Side-chain substitutions in a minibinder against Vibrio Crl

The surface that the binder covers on Crl, a sigma factor-binding protein from Vibrio, is built from strands and the loops and helices around them. It presents a mixture of hydrophobic, polar and charged side chains. The binder is a helical miniprotein of 63 residues. All structures are predicted and all outcomes come from scoring their interfaces, so nothing here is measured.

Target sequence: MMTDASAPTHYRLMTSLKAIGPYLREGECQAGKYWFDCLSVCVDDKKSPELREFWGWWLQLEKVEDNFIANYTLGQYDEKGDWLDVTMSAKAKAEVERTLEEFHQKLVNVLSGNYSYSVSLHKNSVGTV

Starting binder: MSEKERLVARIEKLLKELEDYDYRSGYQQVLMKKKGKSEEEMVEMLKEALKVVEKALAKKRAQ

Predicted complex (target, then binder):
Amino acid sequence: MMTDASAPTHYRLMTSLKAIGPYLREGECQAGKYWFDCLSVCVDDKKSPELREFWGWWLQLEKVEDNFIANYTLGQYDEKGDWLDVTMSAKAKAEVERTLEEFHQKLVNVLSGNYSYSVSLHKNSVGTV
Amino acid sequence: MSEKERLVARIEKLLKELEDYDYRSGYQQVLMKKKGKSEEEMVEMLKEALKVVEKALAKKRAQ
């Protein structure tokens, strides 16, 4: 009951989501659909900066009534910025997963703590426990 | 060493000292967005990134 009289506008919510950290892909977002990514680990930091690629995660967050469904995917951005589903080392995966968990805790705090929305993971999402 | 390379080296040294993943991730976004930017635009983006990291580190050192 407490959420229906003061639900945030799209832009008020965007401000809160942006404040979590440098993860919000503002240009991809629209009301009810929010995109984030994190470039967690450099694939080869011995390459020139212009050639570097990153392992990371990305998130599609979709509002359905008073619930947000989060769908995380792990992978790699290539030099064009396109997503690749590749195998990463155990060390890289651990760091990617650590950064995902830190972000998810902040996301839940914003959505559930500040706005009383529930947050659930999509059945295909990474990071279920 | 070019100005771009000097900026990158300086930023990365400071990020290791700062040990704050949010700032590292923001910097890596700058590197990823370099595609399609002129050399001058990239240098300006790196200068701004350096200011952000320097400010963060100064606050950490004051604590």

Each round makes one substitution in the working design, the highest-ranked variant so far, and compares the result with it. Substitutions are always in the binder.

Round 1 makes Q28Y in the second helix. The starting design cannot be placed reliably on Crl, so the glutamine has no contacts to describe. The variant ranks far higher and becomes the working design. Y28 lies against the target's L39, S40, V41 and F54, all in strands. A broad aromatic ring probably suits this largely hydrophobic patch and gives the helix a definite seat.

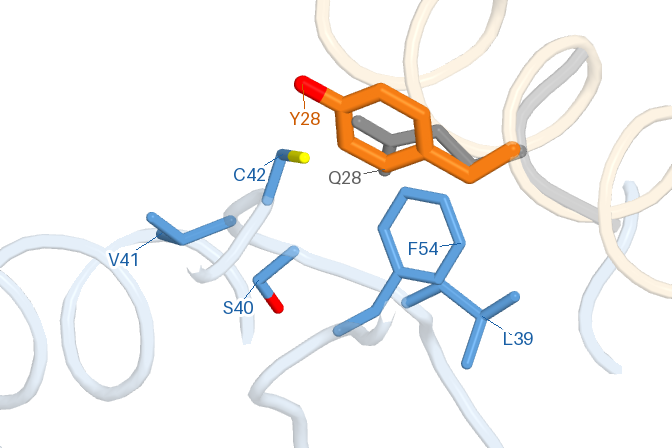
Q28Y beside target L39, S40, V41 and F54, with the old side chain gray, the new one orange and target residues blue. These views use one predicted model apiece and draw its polar contacts as dashes; some don't hold up in repeat predictions, and the text doesn't count them.

Round 2 tries Y21L, earlier in the same helix. The tyrosine rests against target Y23, T99 and E102 and hydrogen bonds to the backbone of T99 and F103. The modelled interface deteriorates sharply, and Y21 stays. With leucine, the binder no longer has a dependable placement. Leucine offers neither a ring nor a hydroxyl, and a purely hydrophobic side chain may fit these partly polar surroundings poorly.

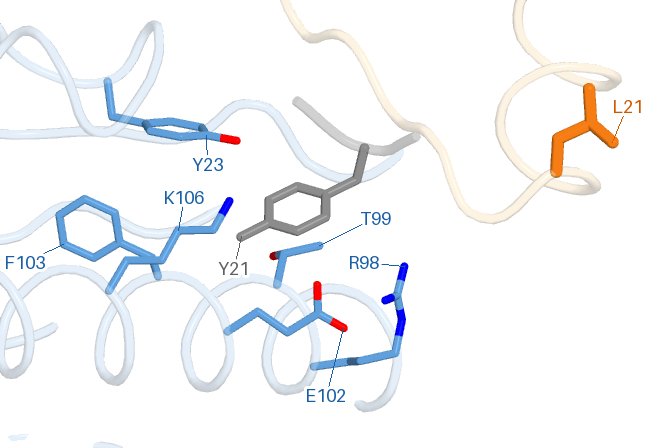
Y21L laid onto the earlier design's pose, near target Y23, T99, E102 and F103.

In round 3 the substitution is K34R, at the end of the second helix, where lysine touches target P49 and E50 and hydrogen bonds to their backbone. The ranking hardly moves, so lysine is retained. Arginine keeps both kinds of contact with E50 but leaves P49, which suggests that lysine's hold on that proline adds little.

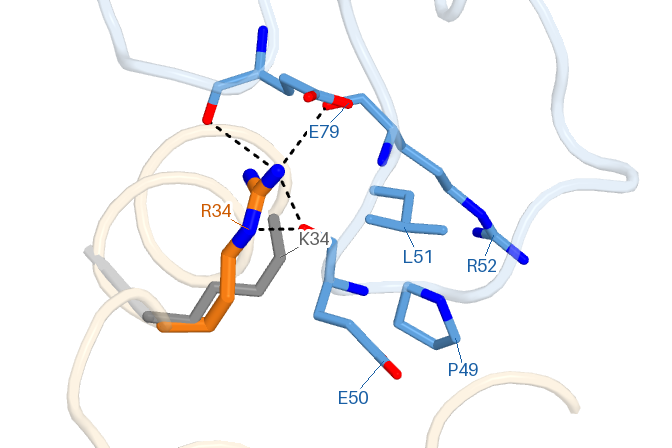
K34R with target P49, E50, L51 and R52.

Round 4 tests Y21W, again replacing the tyrosine that lies against target Y23, T99 and E102. This is predicted to diminish binding and is set aside. Tryptophan keeps those neighbours, reaches target C38 and hydrogen bonds to E102, but the backbone bonds to T99 and F103 disappear. Elsewhere, binder D22 gains target P22, while binder K34 stops resting on target P49. A bulkier ring apparently does not make up for the polar hydroxyl.

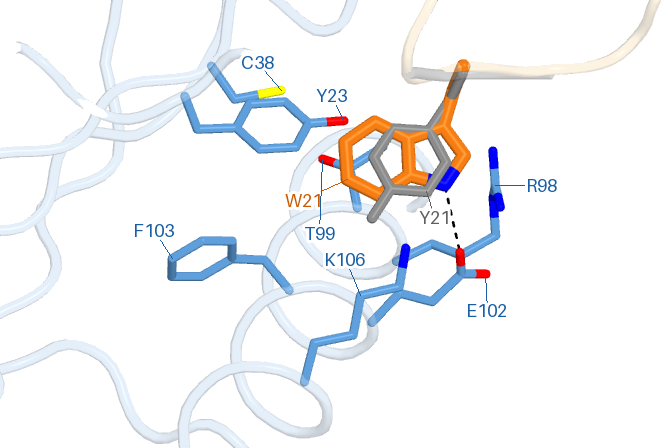
Y21W among target Y23, C38, T99 and E102.

Round 5 makes Y21D, exchanging that same ring and its bonds to the target backbone for a short acidic side chain. The modelled interface improves, and D21 is carried forward alongside Y28. The aspartate forms a salt bridge with target R98, although it also sits near the like charge of E95. Binder K4 and D22 gain contact with target P49 and P22, respectively. Taken together, the variants at position 21 suggest that polar pairing is worth more here than hydrophobic bulk.

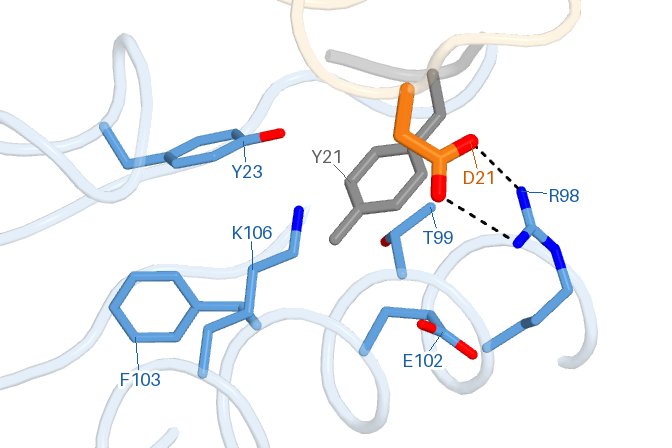
Y21D near target Y23, R98, T99 and E102.

Round 6 introduces Y28R where the tyrosine covers target L39, S40, V41 and F54. The variant ranks lower and is dropped. Arginine still meets L39 and F54 and hydrogen bonds to the backbone of L39 and S40. However, binder R24 loses its bonds to target S40 and E95, and binder Q29 switches from target P22 to D37. A flexible, charged chain seems to seat this helix less well than the ring does.

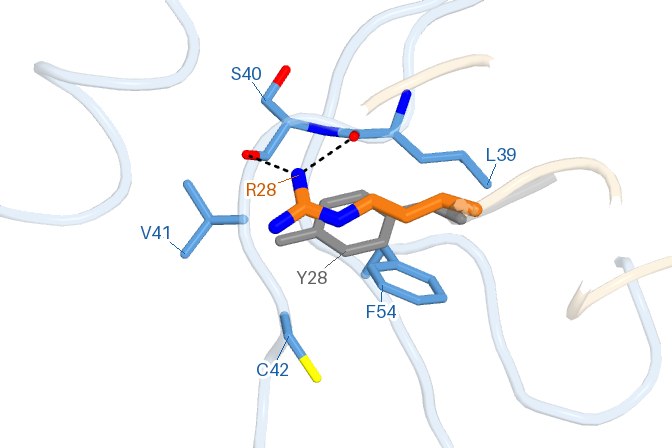
Y28R against target L39, S40, V41 and F54.

Round 7 moves to the loop after the second helix with K35V. The lysine hydrogen bonds to the backbone of target D78 and E79 and leans on E79. Predicted binding is essentially unchanged, and the working design keeps K35. Valine makes no persistent contact with Crl, so these loop interactions appear to be dispensable.

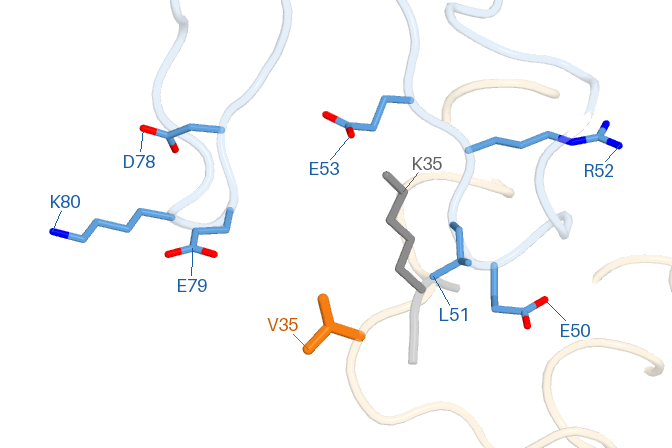
K35V near target E50, R52, D78 and E79.

In round 8, Y28T puts threonine in place of the ring lying on target L39, S40, V41 and F54. Predicted binding diminishes greatly, and tyrosine remains. Threonine touches L39 and F54 and bonds to the L39 backbone, while binder Q29 gains a bond to target D37. Yet binder R24 loses its salt bridge to target E95, binder S25 its bond to target L39, and binder L31 its contact with target F54. Small and beta-branched, threonine may both underfill the site and sit awkwardly in a helix.

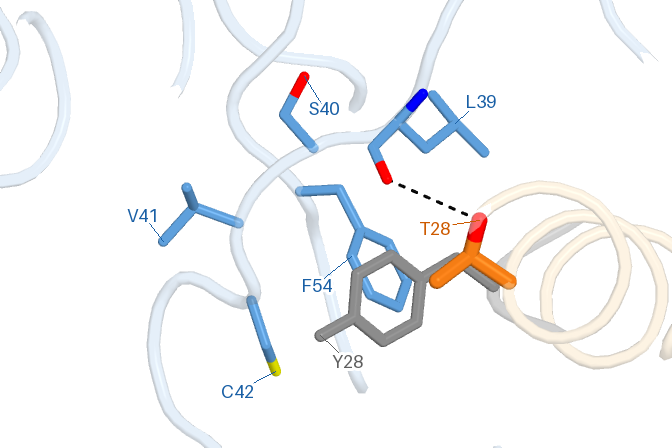
Y28T beside target L39, S40, V41 and F54.

Round 9 examines S25Y, at a serine in the second helix that hydrogen bonds to the backbone of target L39. The result ranks lower, leaving S25 in place. Tyrosine reaches target Y23, C38 and T99 but gives up that bond, and contacts are lost between binder K4 and target P49 and between binder D22 and target Y23. The ring may be too large for this position, nudging the binder away from its other partners.

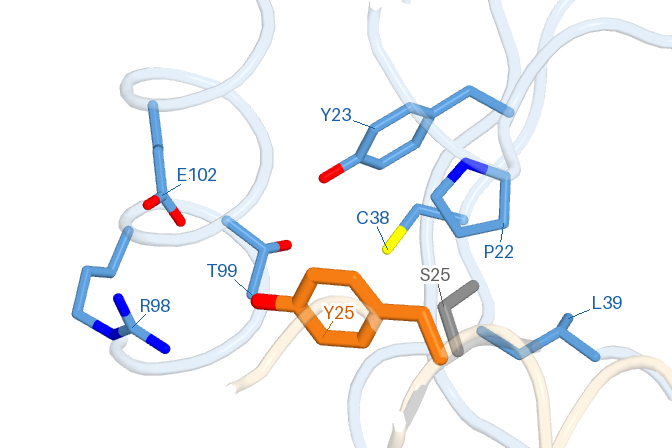
S25Y among target Y23, C38, L39 and T99.

Round 10 makes K34M. In the current working design, this lysine no longer holds any lasting contact with Crl. The substitution is predicted to boost binding, and M34 joins D21 and Y28. Methionine settles against target P49 and E50, and the neighbouring binder K35 gains a hydrogen bond to the E50 backbone. An uncharged, flexible chain plausibly fits the proline ring and the nonpolar part of the glutamate better than lysine or arginine does.

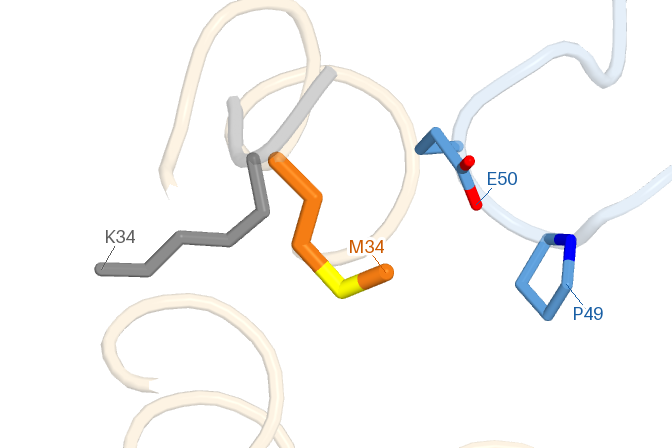
K34M next to target P49 and E50.

Round 11 turns to R24Y in the second helix. The arginine hydrogen bonds to the backbone of target S40 and forms a salt bridge with E95, while lying near the like charge of R98. This variant ranks far lower and is discarded. Tyrosine only grazes target P22. Binder Y28 also loses target S40, binder M34 loses target P49, and binder K35 loses its bond to the target R52 backbone. Arginine's reach and charge probably help position the whole helix.

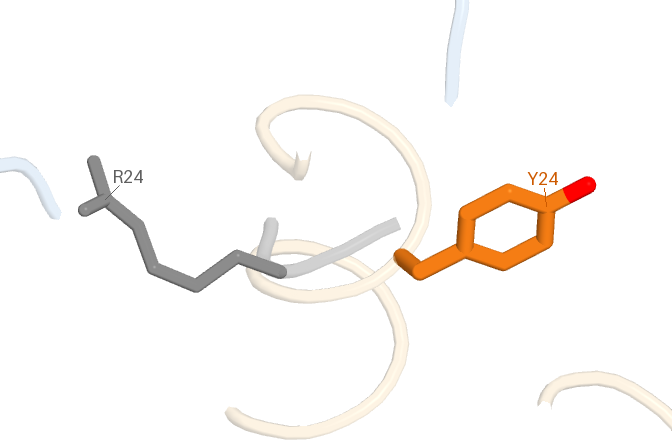
R24Y, with the old binder laid onto the new pose and no target residue close enough to be drawn.

Round 12 tries D22A, early in the second helix. The aspartate contacts target P22 and Y23, hydrogen bonds to Y23 and pairs with K106. The two designs rank about level, so D22 stays. Alanine fits against target G21, P22 and Y23 and bonds to Y23 through its own backbone. Binder D21 and S25 gain some packing, while binder K35 loses bonds to target E50 and R52. The salt bridge to K106 is either of little value or offset by the new contacts.

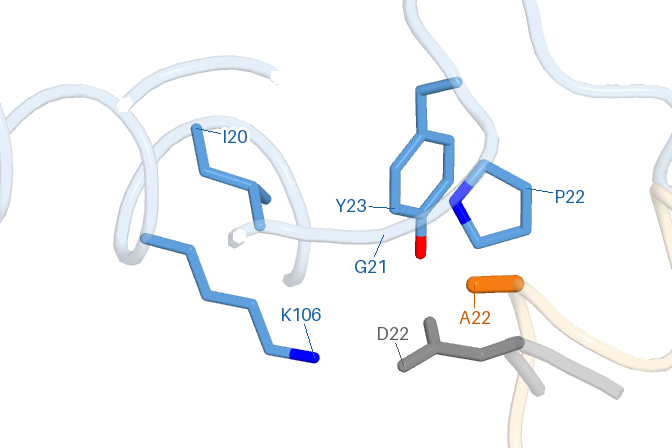
D22A with target G21, P22, Y23 and K106.

In round 13, Y28G removes the side chain that now rests on target L39, S40 and F54. The modelled interface deteriorates severely, and the substitution is not kept. Glycine makes only glancing contact with L39 and F54. Although binder D22 gains a backbone bond to target Y23, binder R24 lets go of target S40 and E95, and binder M34 of target P49. Both the vacated patch and glycine's tendency to loosen helices are likely contributors.

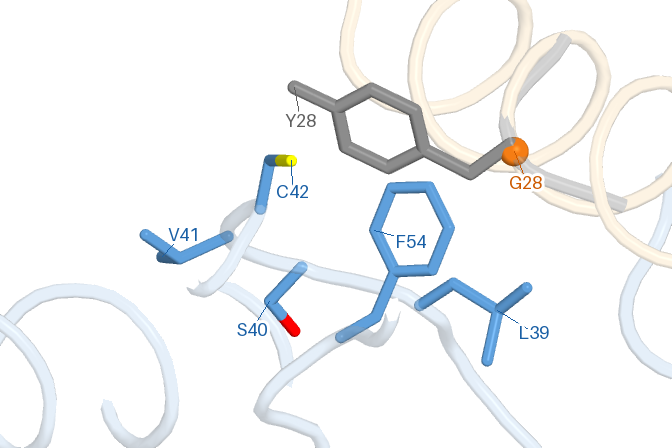
Y28G near target L39, S40, V41 and F54.

Round 14 reverses a charge with D22K, at the aspartate that touches target P22 and Y23 and pairs with K106. There is no appreciable change in rank, and the working design stands. Like alanine, lysine lies against target G21, P22 and Y23 and uses its backbone to bond to Y23. Since acidic, neutral and basic residues fare alike, closeness to this target loop seems to matter more than charge.

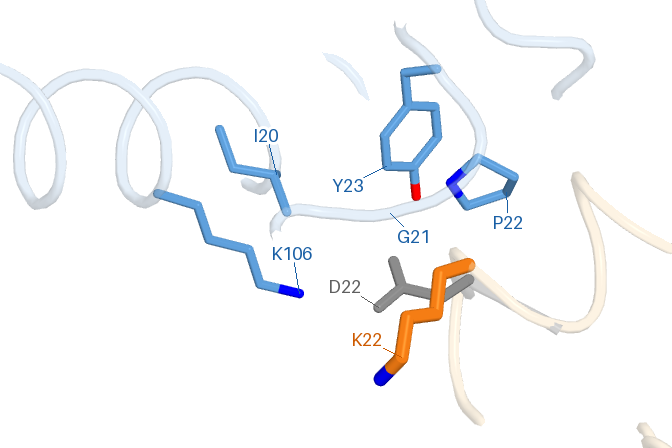
D22K beside target G21, P22, Y23 and K106.

Round 15 tests Y28S, replacing the ring on target L39, S40 and F54 with a small polar side chain. The variant ranks lower, so Y28 is retained. Serine still touches L39 and F54, but presumably covers them less fully. The surrounding contacts survive, which may be why it costs less than threonine or glycine. Size alone evidently does not set the order at this position.

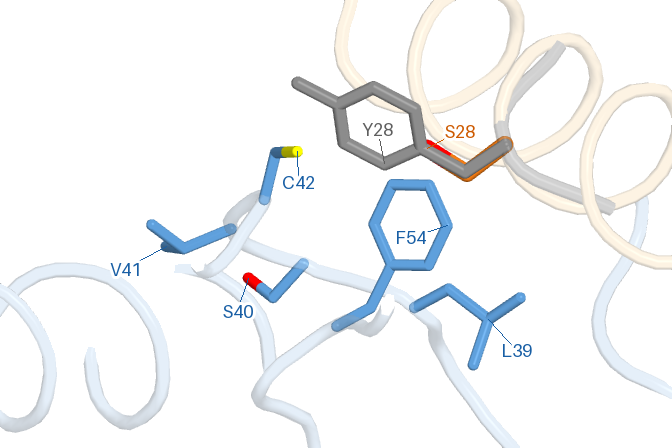
Y28S against target L39, S40, V41 and F54.

Round 16 makes Q29F in the second helix, where glutamine hydrogen bonds to the backbone of target P22. The modelled interface holds steady, and Q29 is kept. Phenylalanine instead lies against target R25, D37 and L39, and binder D22 gains a backbone bond to target Y23. The new contacts appear roughly to balance the lost one.

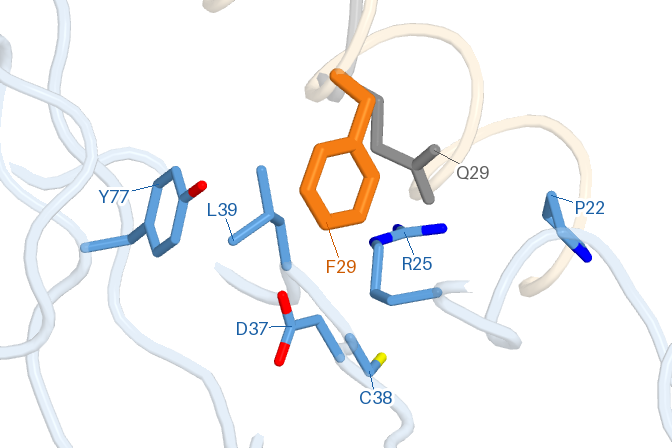
Q29F among target P22, R25, D37 and L39.

The best design overall carries Y21D/Q28Y/K34M. It ranks far higher than the start, and its interface is predicted with confidence.

Final binder: MSEKERLVARIEKLLKELEDDDYRSGYYQVLMKMKGKSEEEMVEMLKEALKVVEKALAKKRAQ

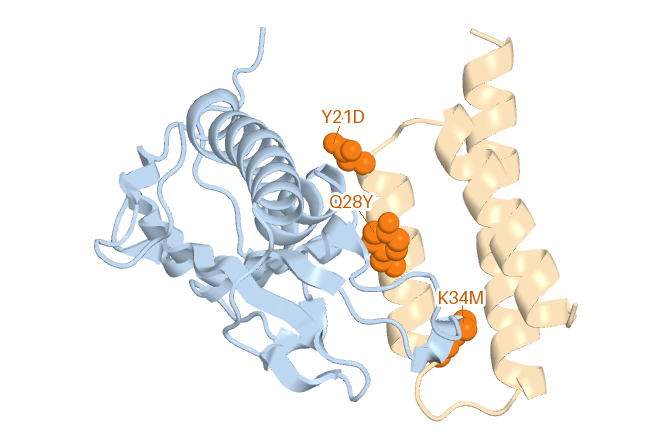
The whole final complex, with Crl pale blue, the binder pale orange and the side chains of Y21D/Q28Y/K34M as orange spheres.

Against this surface of Crl, the predictions favor one helix carrying most of the interface, with tyrosine at binder position 28 over target L39, S40 and F54. Binder L31 and M32 extend that hydrophobic contact, and the other helices reach target P49, E50 and R52, though these contributions are untested. Near the start of the main helix, the predictions favor complementary charges: aspartate at 21 for target R98, and arginine at 24 for target E95 and the S40 backbone. They also prefer the small serine to tyrosine at 25, and methionine to a basic residue at 34, beside target P49 and E50.

Binder positions 22, 29 and 35 tolerate the substitutions tried, with no predicted gain. The changes to avoid are leucine or tryptophan at 21, tyrosine at 24 or 25, and small or flexible polar replacements for the ring at 28. Several of these make new contacts of their own while disturbing others, so the predictions favor side chains that suit their own patch and leave their neighbours in place.